# Mutating an antibody Fv against a STAS domain-containing protein

The target is a STAS domain-containing protein from Alicyclobacillaceae.

Target sequence (residues cited without a prefix): MSLSVQVTQASPQSAVVKVEGEVDIFTVDHLLAAIEKCNAKTIVLNCEGLVFIDSTGIGLLLRKMVELKEQGINVTFDSVPEPIDAILDEMGIYEILDELNGR

Starting Fv (heavy chain H: and light chain L:, each numbered sequentially): VH: QVQLRESGPGLVKPSQTLSLTCTVSGDSISPYFYFWNWIRQRPGRGLEWIGYIFGQSLTYYNPSLRSRIAISLETAKNQLSLRLSSVSAADTAIYYCARDRLHVDPDGITLYSDFWGQGTLVTVSS VL: DIQMTQSPSSLSASVGDRVTITCRASHNVSLYVNWYQQKPGKAPKLLIYATSNLESGVPSRFSGSGSRTDFTLTISSLQPEDFAAYYCQQRTLKSSTFGQGTRLEIK

Modelled complex:
């Protein structure tokens, strides 16, 4: 199994989605479905176990985060591994996410 | 359906600030769903990207113009604004606003301008 | 940073002709080239996004291809309304560069 996702309800308003493995065109729908099922206003993606994410995964996740922001739901990354962190920063993804999460 | 319309002064004197407004109709201006651009076209020349705004404050500007540009959104008025300071005759152009959509495929992420305003001519002259 | 060079700068053709316009990027831009049409006195209109995706309402005689640094817009059978200027654009979340344009004229 190339992706494992575990949802933990931290409070009535917040959830943590633990992401382990690879996020790509074959696995991203599993992650997106888990995010959609969260009953929370704040969702933190714990990426400590994230091994790989391609541009399809990044783009579809970004689109979902934009959709959820329109519904008043904030999604953030946490514990992103260094190689992936550098890619997201270079692409400008973090600047977009900072803007989404600033309200 | 969605329509964009630029407005502003047709004539601006050198060294002044050019101020333009783009009004969006047929839909609300959504700072979180679209990237809102300004593009210009100087007489007899091609298209030149000025910059965009995403959300309330995330801006990217053309490096050649960056020091003179400010782009902002006024979501309550459904308006996108451009200020270009210290203008000269080289800033005489038709100015367009445009809405960008996000495209995703396996190779990456890009934007494209699916709706454009009709453009407004600004002449910089003494 | 990234330069987009279109060829040719102008082109004369007859109704019914097959026309190709090329766009070359100074650096690898993957598949992220868009194509726009601009008629005199009008705003640009999107034709093709991300190399080969035809925008809704654009006639199927328009197509795009390419990758990395070399991109082509093709009009398979030129119609009278196709005489216009054409621009390629490279586009990322952080940058946008248009080619200098290609003017397509009646021969």
């Amino acid at each position: 199994m190339s992706l494992s996702v575990q949802v933990t309800q931290a409070s009535p308003q917040s959830a943590v989605v633990k992401v382990e493995g690879e996020v790509d065109i074959f696995t991203v729908d599993h992650l997106l479905a888990a995010i959609e099922k969260c009953n929370a206003k704040t969702i933190v993606l714990n990426c400590e176990g994230l091994v790989f994410i391609d541009s399809t995964g990044i783009g579809l996740l970004l689109r979902k985060m934009v959709e959820l922001k329109e519904q008043g739901i904030n999604v953030t990354f946490d514990s992103v591994p260094e190689p992936i962190d550098a890619i997201l920063d270079e692409m400008g993804i973090y600047e977009i996410l900072d803007e989404l999460n600033g309200r | 359906q969605v329509q964009l319309r630029e407005s502003g002064p047709g004539l601006v004197k050198p060294s002044q600030t050019l101020s333009l407004t783009c009004t969006v109709s047929g839909d609300s201006i959504s700072p979180y769903f679209y990237f809102w651009n300004w593009i210009r076209q100087r007489p007899g020349r091609g298209l030149e990207w000025i910059g965009y705004i995403f959300g309330q404050s995330l801006t990217y500007y053309n490096p050649s113009l960056r020091s003179r540009i400010a782009i902002s959104l006024e979501t309550a008025k459904n308006q996108l604004s451009l200020r270009l300071s210290s203008v000269s005759a080289a800033d005489t152009a038709i100015y367009y606003c445009a809405r960008d959509r996000l495209h995703v495929d396996p190779d990456g992420i890009t934007l494209y301008s699916d709706f454009w305003g009709q453009g407004t001519l600004v002449t910089v002259s003494s | 940073d990234i330069q987009m060079t279109q060829s040719p700068s102008s082109l004369s053709a007859s109704v019914g002709d097959r026309v190709t316009i090329t766009c070359r990027a100074s650096h690898n831009v993957s598949l992220y080239v868009n194509w726009y049409q601009q008629k005199p006195g009008k705003a640009p209109k999107l034709l093709i996004y991300a190399t080969s995706n035809l925008e809704s309402g654009v006639p199927s005689r328009f197509s795009g291809s390419g990758s990395r640094t070399d991109f082509t817009l093709t009009i398979s059978s030129l119609q009278p309304e196709d005489f216009a200027a054409y621009y390629c654009q490279q586009r990322t979340l952080k940058s946008s560069t248009f080619g200098q344009g290609t003017r397509l004229e009646i021969k």

All structures and changes in binding described here are computed predictions, and none has been checked by measurement.

## H:Val104→Leu + H:Ile109→Gln

Versus the starting design, the H:Val104→Leu + H:Ile109→Gln mutant is probably the weaker binder. In CDR-H3, H:Val104 lies against Gly59, and H:Ile109 against Ile58, Gly59 and Met91. A polar glutamine may suit this nonpolar patch poorly, but the mutant cannot be placed reliably on the target. The starting design remains the working design.

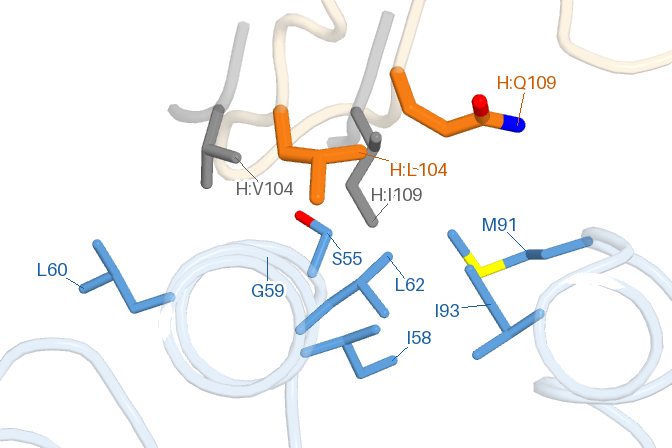
H:Val104→Leu + H:Ile109→Gln near Ile58, Gly59 and Met91, with old side chains gray, new ones orange and target residues blue. Throughout, dashed lines are the polar contacts of just the one model drawn; the text goes by what most predictions agree on, which may be fewer bonds.

## H:Leu58→Trp

For H:Leu58→Trp, predicted binding is much lower. This CDR-H2 leucine rests on Glu95, Ile96 and Glu99, and its backbone hydrogen-bonds to Glu99. The mutant yields no dependable pose; plausibly the indole is too bulky to fit against this helix. Leucine stays.

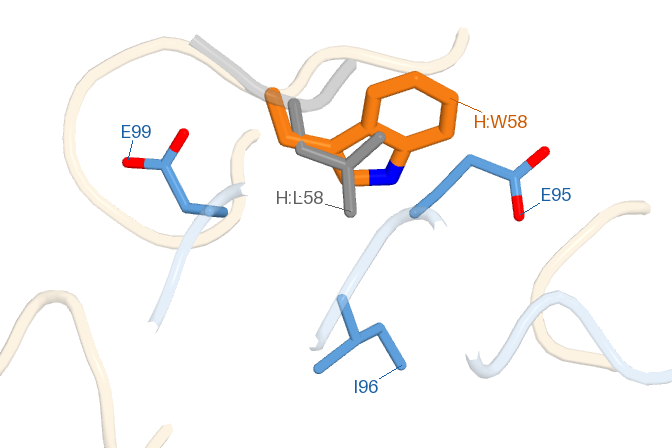
H:Leu58→Trp beside Glu95, Ile96 and Glu99.

## H:Ser57→Thr + H:Leu102→Asp

The H:Ser57→Thr + H:Leu102→Asp mutant is expected to associate far less readily than the working design. H:Ser57 hydrogen-bonds to Glu99 through backbone and side chain, while H:Leu102 touches Leu62. Burying a carboxylate against leucine would be costly, although the mutant's placement is uncertain and the threonine may also contribute. Both are dropped.

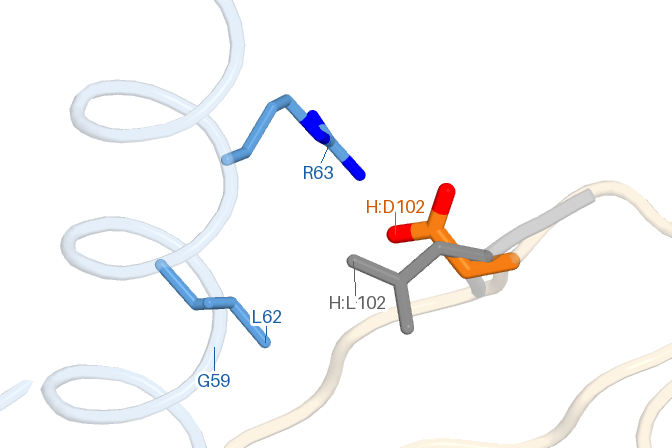
H:Leu102→Asp near Gly59, Leu62 and Arg63, with the mutant laid onto the earlier design's pose.

## H:Tyr60→Met + L:Leu93→Phe

H:Tyr60→Met + L:Leu93→Phe probably gives a weaker binder. Methionine lacks the tyrosine's hydrogen bond to Glu95 and only grazes that residue, and H:Leu58 loses its backbone bond to Glu99. In CDR-L3, phenylalanine reaches Ile93 as well as Ile96, but this apparently fails to compensate. Neither is kept.

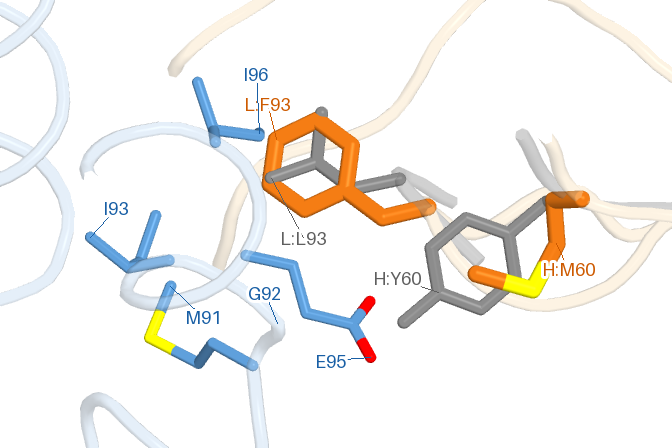
L:Leu93→Phe + H:Tyr60→Met near Ile93, Glu95 and Ile96.

## H:Phe54→Tyr

For H:Phe54→Tyr, modelled binding is higher. The CDR-H2 ring keeps Ile96 and Glu99 but leaves Leu100, and its hydroxyl finds no evident partner. H:Phe33 gains Glu67 and H:Val104 gains Ser55, while H:Leu58 loses some packing, H:Asp105 loses its bond to Thr56, and H:Arg101 nears the like-charged Arg63. These mixed shifts do not explain the gain. The mutant becomes the working design.

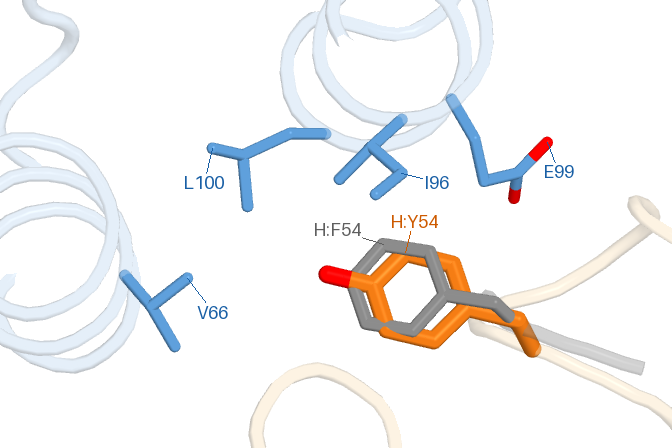
H:Phe54→Tyr among Val66, Ile96, Glu99 and Leu100.

## H:Pro31→Phe + H:Asp105→Thr

With H:Pro31→Phe + H:Asp105→Thr, the Fv is predicted to associate less readily. In CDR-H1, phenylalanine lies against Glu70, which proline only brushed, and the H:Tyr32 backbone bonds to that glutamate. Position 105 makes only glancing contact either way, but its neighbours H:Val104 and H:Ile109 lose Ser55 and Ile93, respectively. Looser CDR-H3 packing may outweigh the gains. Both mutations are set aside.

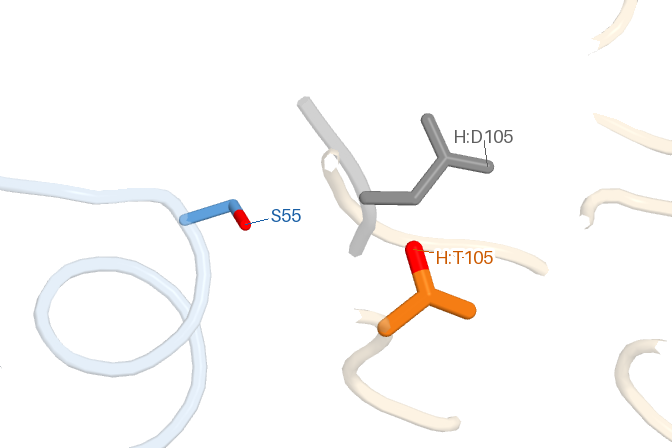
H:Asp105→Thr near Ser55.

## H:Pro106→Glu + H:Ile109→Phe + L:Ser30→Glu

Versus the working design, the H:Pro106→Glu + H:Ile109→Phe + L:Ser30→Glu mutant is probably the stronger binder. H:Ile109 by now rests only on Ile93, whereas phenylalanine spans Ser55, Ile58, Gly59, Met91 and Ile93. A flat ring suits a helix face left open by glycine. H:Glu106 bonds to Thr56 through its backbone, where proline only skimmed Ser55, and neither residue at light-chain position 30 holds a steady contact. The CDR-H3 pair is the likelier cause, and all three are carried forward.

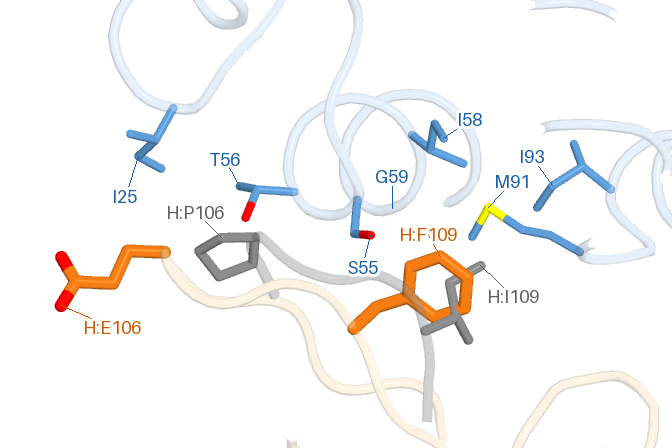
H:Ile109→Phe + H:Pro106→Glu near Ser55, Thr56, Ile58 and Met91, with the old binder laid onto the new pose.

## H:Tyr32→Asn + L:Leu93→Tyr

For H:Tyr32→Asn + L:Leu93→Tyr, predicted binding falls sharply. The original residues cover nonpolar surface: H:Tyr32 meets Leu100, and L:Leu93 meets Ile93 and Ile96. Asparagine may be too short and polar, or tyrosine too large, but no trustworthy pose emerges to tell which. The working design stands.

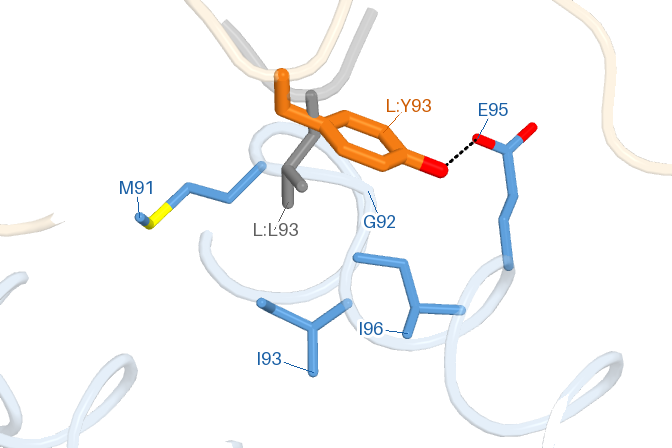
L:Leu93→Tyr near Gly92, Ile93 and Ile96.

## H:Glu106→Asp + L:Asn53→Thr + L:Lys94→Arg

The H:Glu106→Asp + L:Asn53→Thr + L:Lys94→Arg mutant is expected to associate about as readily as the working design. Aspartate preserves the backbone bond to Thr56, and light-chain position 53 stays without a lasting contact. Arginine keeps Asp89 and Gly92 and adds a salt bridge to Glu95, but gives up lysine's bond to the Glu90 backbone and its packing on Met91. The exchange seems roughly even, and none is adopted.

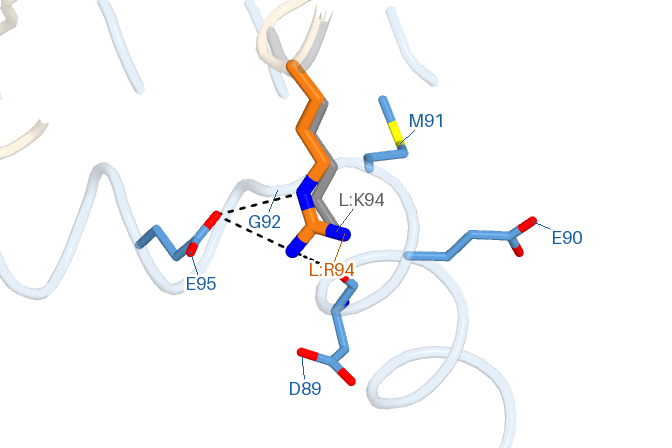
L:Lys94→Arg among Asp89, Glu90, Met91, Gly92 and Glu95.

## H:Val104→Ile + H:Gly108→Ser

H:Val104→Ile + H:Gly108→Ser probably makes a weaker binder. Isoleucine retains Thr56 and Gly59 but loses Leu60. Serine forfeits glycine's backbone bond to Thr56 and merely brushes Ser55, while L:Leu93 leaves Ile93 and Ile96. This stretch of CDR-H3 may have little room for added bulk, so valine and glycine remain.

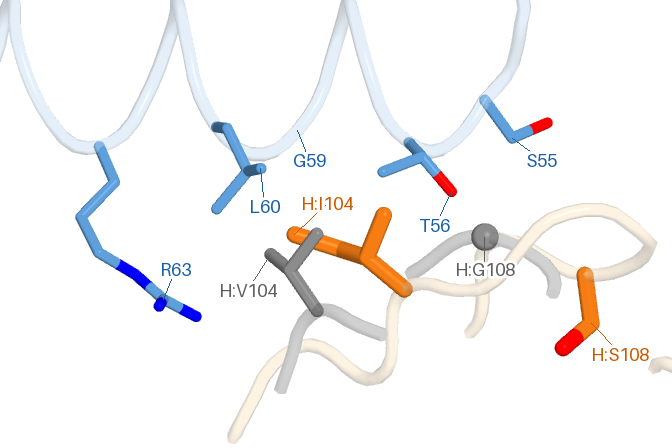
H:Val104→Ile + H:Gly108→Ser near Ser55, Thr56, Gly59 and Leu60.

## H:Tyr32→Gln

For H:Tyr32→Gln, computed binding is much lower. Glutamine abandons Leu100 and makes only faint contact with Val66 and Glu70. H:Phe33 also loses Glu67 and Glu70, and H:Leu58 loses its backbone bond to Glu99. This single mutation suggests that the tyrosine ring helps seat both CDR-H1 and CDR-H2. Tyrosine stays.

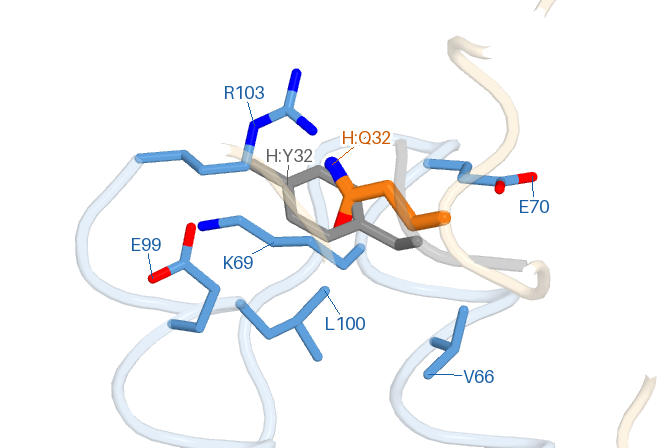
H:Tyr32→Gln near Val66, Glu70 and Leu100.

## H:Gln56→Pro + H:Leu58→Ile + H:Tyr60→Leu

The H:Gln56→Pro + H:Leu58→Ile + H:Tyr60→Leu mutant is predicted to associate far less readily. Proline, which has no amide hydrogen, touches Glu99 without glutamine's backbone bond. Isoleucine loses leucine's bond to Glu99 and its contact with Ile96, and H:Leu60 no longer holds Glu95. Dismantling this CDR-H2 network probably accounts for the drop, and all three are discarded.

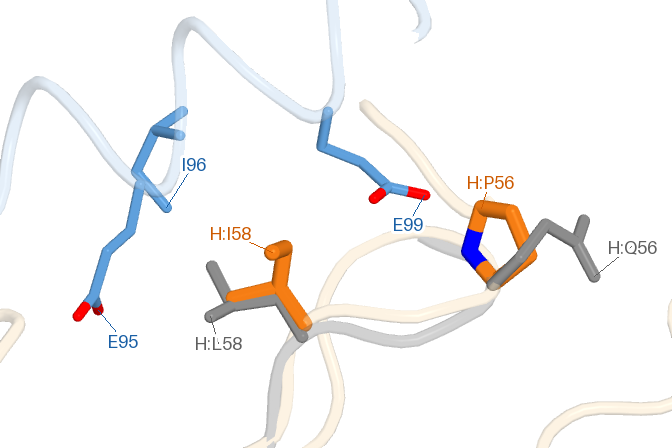
H:Leu58→Ile + H:Gln56→Pro beside Glu95, Ile96 and Glu99.

## H:Tyr32→Thr + H:Glu106→Arg + H:Phe109→Leu

Versus the working design, the H:Tyr32→Thr + H:Glu106→Arg + H:Phe109→Leu mutant is probably much the weaker binder. Threonine keeps Leu100 and adds hydrogen bonds to Glu70, and arginine keeps the backbone bond to Thr56. Leucine, however, retains only Met91 of phenylalanine's broad footprint, and H:Gly108 loses Thr56. Removing either aromatic ring could be responsible, as could the charge reversal. None is retained.

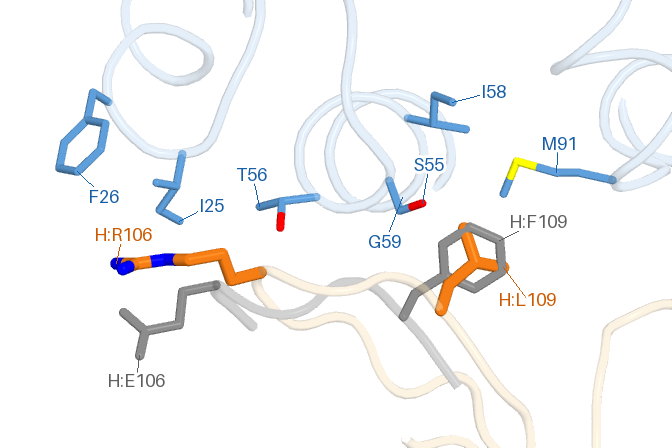
H:Phe109→Leu + H:Glu106→Arg near Ser55, Thr56, Ile58 and Met91.

## H:Phe33→Tyr + H:Phe35→Trp

For H:Phe33→Tyr + H:Phe35→Trp, predicted binding is higher. Tyrosine keeps Val66 and Glu70 but lets go of Glu67, and tryptophan stays on Ile96. H:Tyr54 regains Leu100 and H:Leu102 reaches Arg63, although L:Leu93 loses Ile93 and Ile96. The larger CDR-H1 rings may fill the interface better, but their separate effects are unknown. Both join the working design.

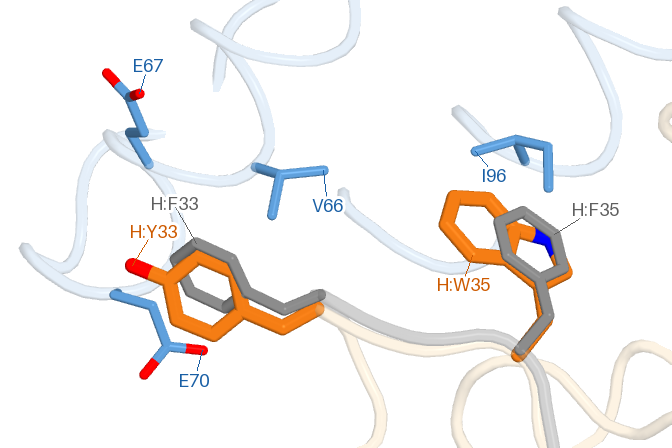
H:Phe33→Tyr + H:Phe35→Trp near Val66, Glu67, Glu70 and Ile96.

## H:Pro31→Ser + L:Glu55→Gln

The H:Pro31→Ser + L:Glu55→Gln mutant is expected to associate more readily. Where proline had no steady contact, serine hydrogen-bonds to Glu70, as does the neighbouring H:Tyr32 backbone; H:Val104 slips off Thr56. A small hydroxyl donor suits a carboxylate and is the likelier cause, since light-chain position 55 has no persistent contact before or after. Both are kept.

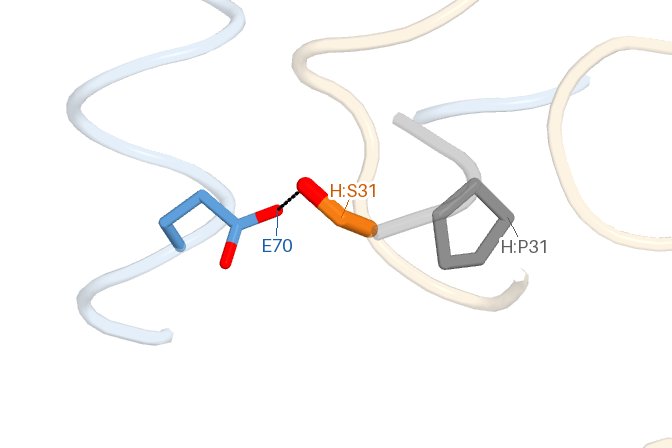
H:Pro31→Ser beside Glu70.

## What this target wants from a binder

The best design combines H:Pro31→Ser, H:Phe33→Tyr, H:Phe35→Trp, H:Phe54→Tyr, H:Pro106→Glu, H:Ile109→Phe, L:Ser30→Glu and L:Glu55→Gln. It is predicted to bind far better than the starting design, and its interface is modelled with confidence.

Final Fv: VH: QVQLRESGPGLVKPSQTLSLTCTVSGDSISSYYYWWNWIRQRPGRGLEWIGYIYGQSLTYYNPSLRSRIAISLETAKNQLSLRLSSVSAADTAIYYCARDRLHVDEDGFTLYSDFWGQGTLVTVSS VL: DIQMTQSPSSLSASVGDRVTITCRASHNVELYVNWYQQKPGKAPKLLIYATSNLQSGVPSRFSGSGSRTDFTLTISSLQPEDFAAYYCQQRTLKSSTFGQGTRLEIK

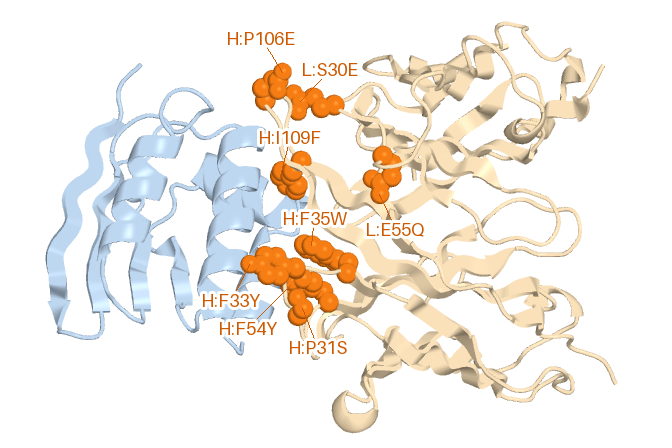
The whole final complex, with the target pale blue, the binder pale orange and side chains that differ from the start as orange spheres.

The predictions favor aromatic heavy-chain residues over the target's helices: H:Tyr32 on Lys69 and Leu100, H:Tyr33 on Val66, H:Trp35 and H:Tyr54 on Ile96, and H:Phe109 on Ile58, Gly59 and Met91. Aliphatic H:Leu58, H:Leu102 and H:Val104 complete the packing.

They also favor hydrogen bonds, many involving backbone atoms: H:Ser31 and H:Tyr32 to Glu70, H:Gln56 through H:Leu58 to Glu99, H:Asp105, H:Glu106 and H:Gly108 to Thr56, and L:Lys94 to Asp89 and Glu90.

The clearest predicted liabilities are a smaller polar replacement for H:Tyr32 and tryptophan in place of H:Leu58. Evidence from combined mutations also argues against polar substitutes for H:Leu102 or H:Phe109, extra bulk at H:Val104, H:Gly108 or L:Leu93, and disruption of the CDR-H2 contacts with Glu95 and Glu99.